# Substitutions in an antibody Fv designed against a YCII-related protein

The target is a YCII-related domain-containing protein from Bacteroidota. The modelled site spans part of a helix, several strands and the adjoining loops.

Target sequence: MKLLFKTANPETLKSAIIRKIEDAELKTWSILESGEVKYLKHTQQWGDKGVILLTTDTEKGALVVKVLKFPSVTEELKDFEGYYYGRFCEIIFVNFPGRFTSIERIGV

Starting Fv: VH: QVQLVQSGAEVKKPGASVKVSCKASGYTFRDHHMNWVRQAPGQGLEWMGWIRPRNGAPNYAQKVQGRVTMTADTSTSTAYMDLRSLRSDDTAVYYCARFPSEGTGTYDSVWGQGTTVTVSS VL: DIVMTQTPLSLSVTPGQPASISCKSSQSHKYQGFEPVIYWYLQKPGQPPQLLIYKNTNRASGVPDRFSGSGSGTDFTLKISRVEAEDVGIYYCMQKLERDYTFGQGTKVEIK

All structures and changes in binding described here come from computation, with no experimental measurement. Each design is compared with the parent, the best design up to that point. Antibody residues are marked VH or VL and numbered sequentially along each chain, not by an antibody scheme.

## The VL loops and the target strands

VL p.Glu35Ile, in CDR-L1, outperforms the starting Fv in silico and becomes the parent. Both residues hydrogen-bond to target Ser34 through their backbone, so the contacts do not explain the gain. A β-branched side chain may suit the conformation of this loop.

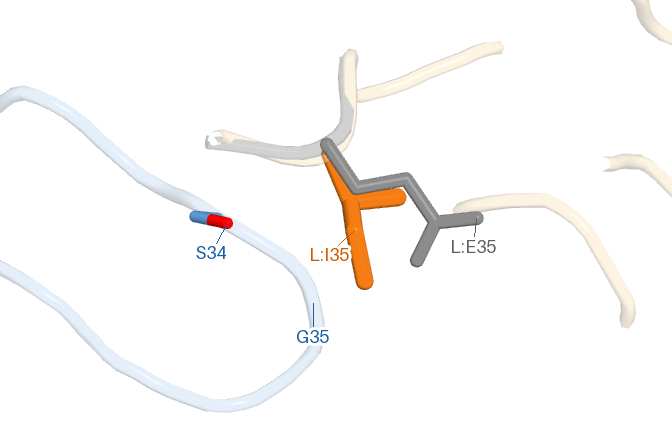
VL p.Glu35Ile, with the old side chain in gray, the new one in orange, and target Ser34 and Gly35 in blue. Each close-up shows one of several predicted models, with close polar atoms joined by dashes; the text follows the consensus of the predictions, so the two can differ.

VL p.Lys96Glu, in CDR-L3, is predicted to bind worse and is dropped. The lysine only grazes target Glu33, whereas glutamate sets a negative charge beside it, suggesting repulsion. The salt bridge from VL Lys55 to target Glu36 also disappears, as does a hydrogen bond from VH His33 to the backbone of target Glu22.

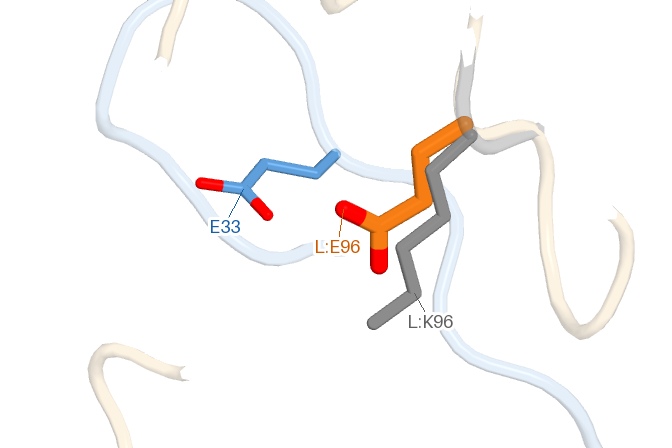
VL p.Lys96Glu, shown with target Glu33.

In the same loop, VL p.Glu98Thr comes out far behind in the prediction. Glutamate lies against target Ser30 and Lys41, forming a hydrogen bond with the first and a salt bridge with the second. The shorter, neutral threonine rests on target Leu32 instead. A new salt bridge between VL Lys96 and target Glu33 apparently cannot compensate, and the parent stays.

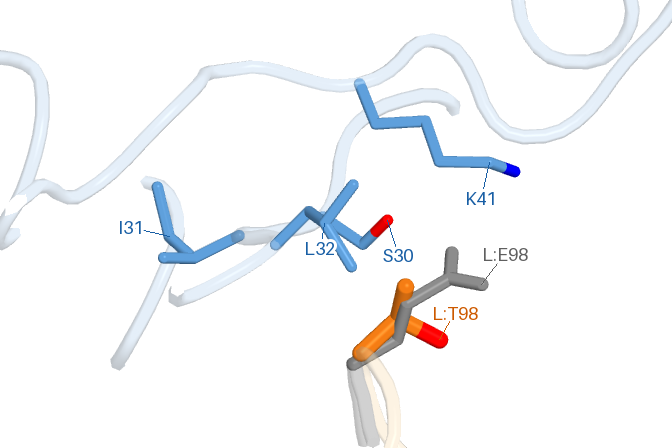
VL p.Glu98Thr, shown with target Ser30, Ile31, Leu32 and Lys41.

VL p.Arg99Thr is predicted to bind about as well as the parent and is not adopted. Arginine hydrogen-bonds to the backbone of target Leu26 and Trp29, while threonine merely brushes target Ser30. Those bonds may bring little net benefit, given the cost of ordering a long, flexible side chain.

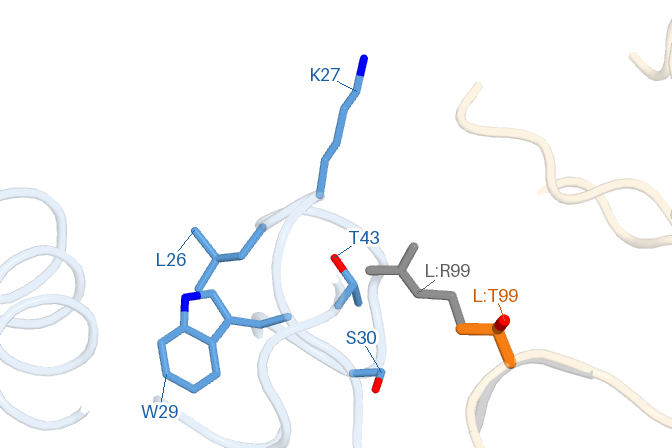
VL p.Arg99Thr, shown with target Leu26, Lys27, Trp29, Ser30 and Thr43.

VL p.Glu98Arg underperforms by a wide margin in silico and is discarded. This design cannot be placed reliably on the target, so its contacts are unknown. Reversing the charge would be expected to turn attraction to target Lys41 into repulsion.

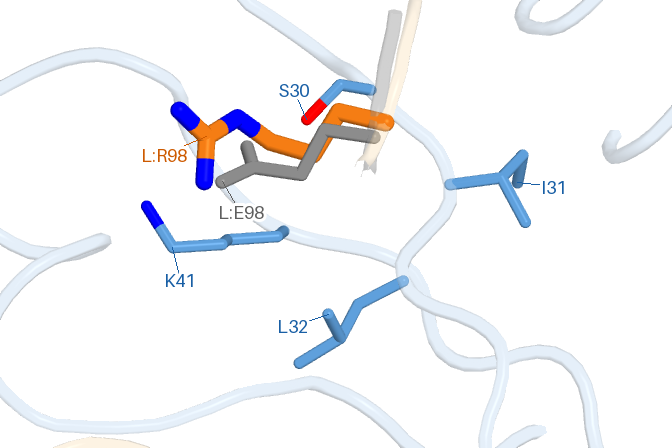
VL p.Glu98Arg, shown with target Ser30, Ile31, Leu32 and Lys41.

## The VH loops, the acidic patch and the helix

VH p.Glu102Ala, in CDR-H3, is predicted to bind more weakly. Glutamate sits near the like charges of target Glu33 and Glu36. Alanine removes that apparent conflict but makes no lasting contact with the target, and VH His33 loses its bond to the backbone of target Glu22. The glutamate, which is retained, may help position the VH loops.

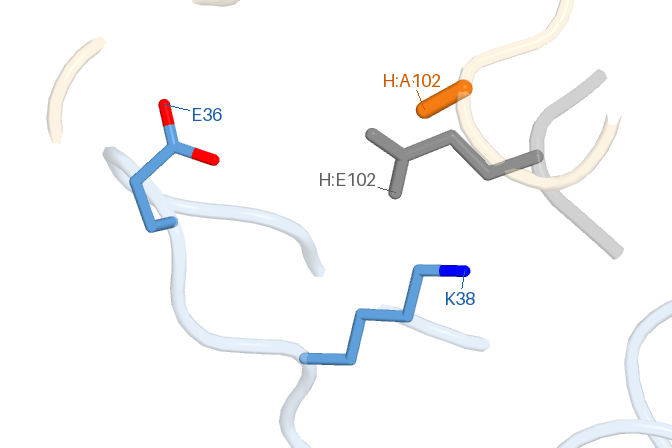
VH p.Glu102Ala, shown with target Glu36 and Lys38.

The charge reversal VH p.Glu102Lys also comes out behind in the prediction, leaving the parent unchanged. Lysine forms a salt bridge with target Glu36 and hydrogen-bonds to its backbone. Elsewhere, VH Asn55 gains a hydrogen bond to target Glu25, and VL Lys96 pairs with target Glu33. These favorable-looking contacts leave the result unexplained.

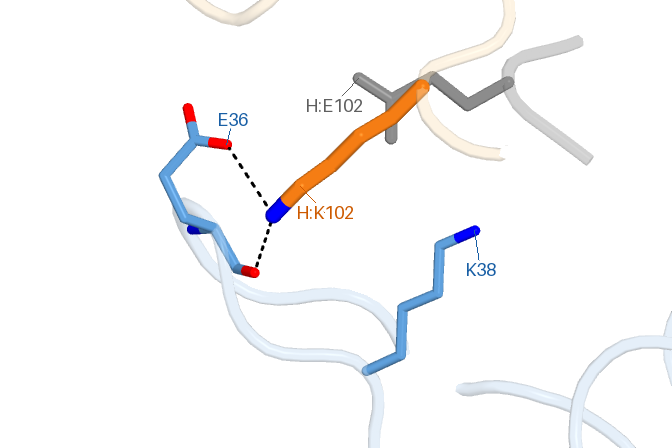
VH p.Glu102Lys, shown with target Glu36 and Lys38.

With VH p.Arg52Phe, in CDR-H2, the Fv is predicted to bind more tightly, and this design becomes the parent. Arginine forms a salt bridge with target Asp23 and bonds to its backbone, but lies near the positive charge of target Arg19. Phenylalanine keeps the packing against Asp23 without a charge. VH Arg54 takes over the salt bridge, although it too approaches Arg19, and VL Lys55 gains a bond to the backbone of target Gly35. The benefit may come from dividing packing and charge pairing between two residues.

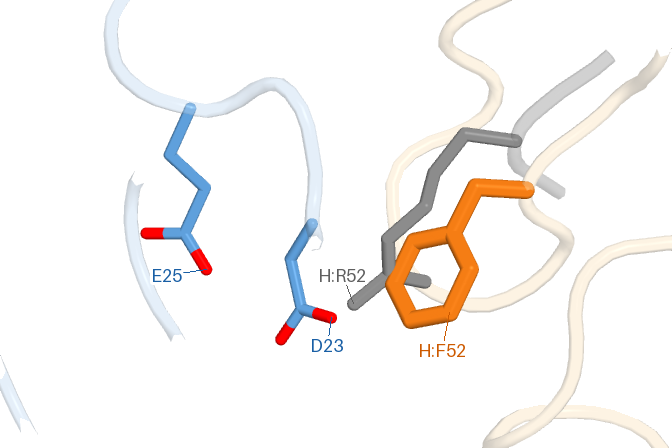
VH p.Arg52Phe, shown with target Asp23 and Glu25.

## CDR-L3 and CDR-L1 along the strand and its loop

VL p.Glu98Gly is predicted to bind far worse than the new parent and is set aside. With no side chain, glycine gives up the interactions with target Ser30 and Lys41 and scarcely reaches target Ile31. CDR-L1 gains contacts with target Phe70 and Gly35, while VL Lys55 loses its Gly35 bond. The missing carboxylate is the simplest explanation common to threonine, arginine and glycine here.

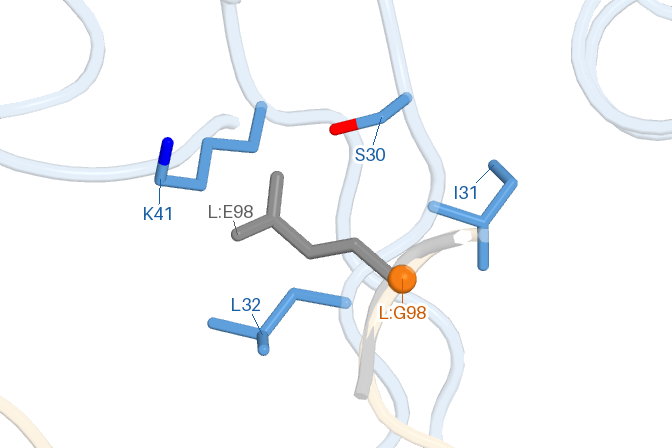
VL p.Glu98Gly, shown with target Ser30, Ile31, Leu32 and Lys41.

VL p.Ile35Leu underperforms in silico, so isoleucine stays. The backbone hydrogen bond to target Ser34 persists, and the contacts do not distinguish the two isomers. Since both are hydrophobic, the difference may lie in where the side chain branches.

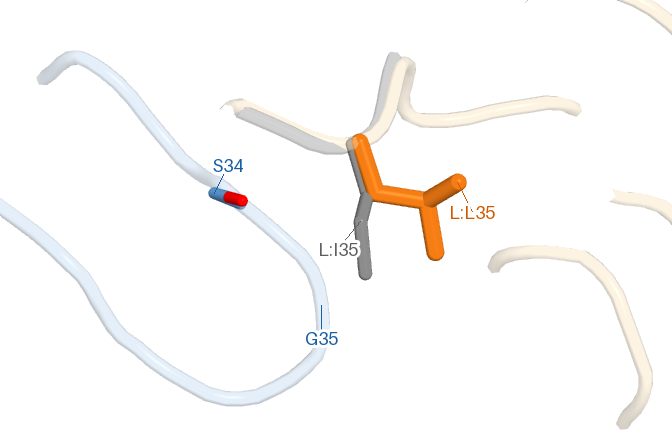
VL p.Ile35Leu, shown with target Ser34 and Gly35.

VL p.Ile35Pro is predicted to bind more weakly and is not kept. The bond to target Ser34 again survives, and VL Val37 now leans on that serine, but VL Lys55 loses its bond to target Gly35. The proline ring restricts the backbone and may shift the loop from the shape that isoleucine supports.

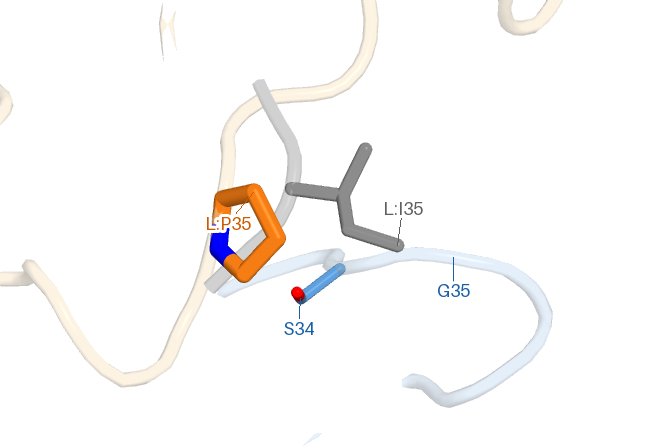
VL p.Ile35Pro, shown with target Ser34 and Gly35.

## CDR-H3 and CDR-L2 at the acidic patch, CDR-H2 at the helix

VH p.Glu102Lys, now made in the parent carrying VH Phe52, again comes out behind in the prediction and is dropped. A salt bridge to target Glu36 replaces the close approach of like charges. However, VL Lys55 loses its bond to target Gly35, and VL Glu98 no longer packs against target Ser30. Neither loss appears in the earlier lysine design, so the contacts offer no shared explanation.

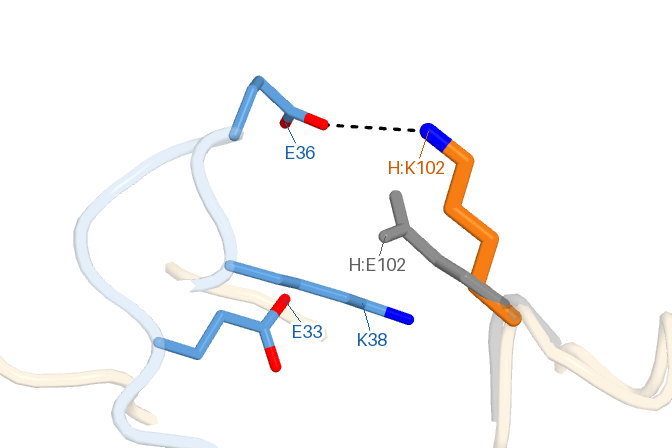
VH p.Glu102Lys, shown with target Glu33, Glu36 and Lys38.

VL p.Lys55Tyr, in CDR-L2, greatly underperforms in silico and is discarded. Lysine forms salt bridges with target Glu33 and Glu36 and bonds to the backbone of target Gly35. The tyrosine design has no dependable modelled orientation, but a bulky neutral ring presumably cannot stand in for a positive charge at this patch.

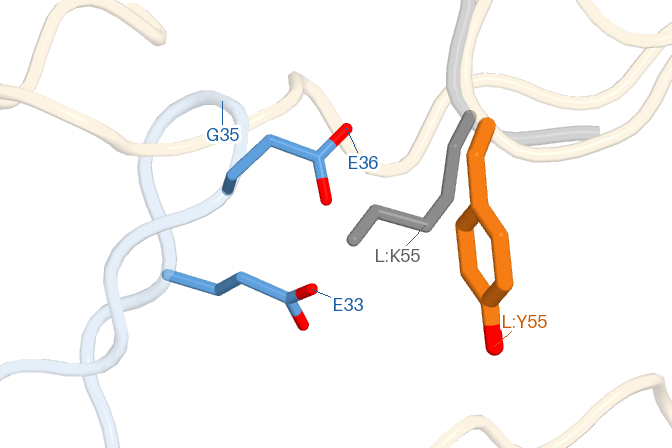
VL p.Lys55Tyr, overlaid on the parent's pose, with target Glu33, Gly35 and Glu36.

VH p.Phe52Tyr is predicted to bind worse, so phenylalanine remains. Tyrosine still lies against target Asp23 and adds hydrogen bonds to it and to target Arg19. Meanwhile, VH Arg54 loses its salt bridge to Asp23, and VH Gly103 its backbone bond to Arg19. The added hydroxyl appears to compete for partners that are already engaged.

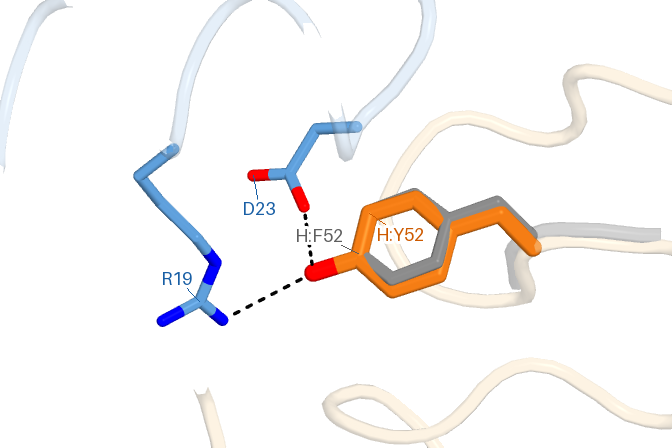
VH p.Phe52Tyr, shown with target Arg19 and Asp23.

## The whole interface

The best design overall is VL p.Glu35Ile + VH p.Arg52Phe. It is predicted to bind far better than the starting Fv, with moderate confidence in the modelled interface.

Final Fv: VH: QVQLVQSGAEVKKPGASVKVSCKASGYTFRDHHMNWVRQAPGQGLEWMGWIFPRNGAPNYAQKVQGRVTMTADTSTSTAYMDLRSLRSDDTAVYYCARFPSEGTGTYDSVWGQGTTVTVSS VL: DIVMTQTPLSLSVTPGQPASISCKSSQSHKYQGFIPVIYWYLQKPGQPPQLLIYKNTNRASGVPDRFSGSGSGTDFTLKISRVEAEDVGIYYCMQKLERDYTFGQGTKVEIK

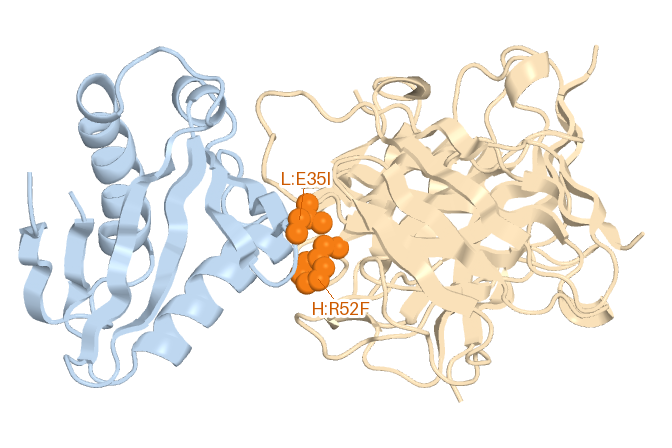
The final complex, with the target in pale blue, the Fv in pale orange, and the side chains changed by VL p.Glu35Ile + VH p.Arg52Phe as orange spheres.

The predictions most strongly favor keeping two charged anchors: glutamate at VL 98, facing target Ser30 and Lys41, and lysine at VL 55, facing target Glu33 and Glu36. They prefer a nonpolar aromatic ring at VH 52 against target Asp23, and isoleucine over glutamate, leucine or proline at VL 35. VL Tyr31 and Phe34 cover a hydrophobic surface around target Leu32 and Phe70 in the model, although no design tests them. VL 99 tolerates threonine.

The predictions disfavor glutamate at VL 96 beside target Glu33, a hydroxyl on the VH 52 ring, and alanine or lysine in place of VH Glu102, despite its acidic neighbors. At this site, an added hydrogen bond or salt bridge does not by itself signal better predicted binding.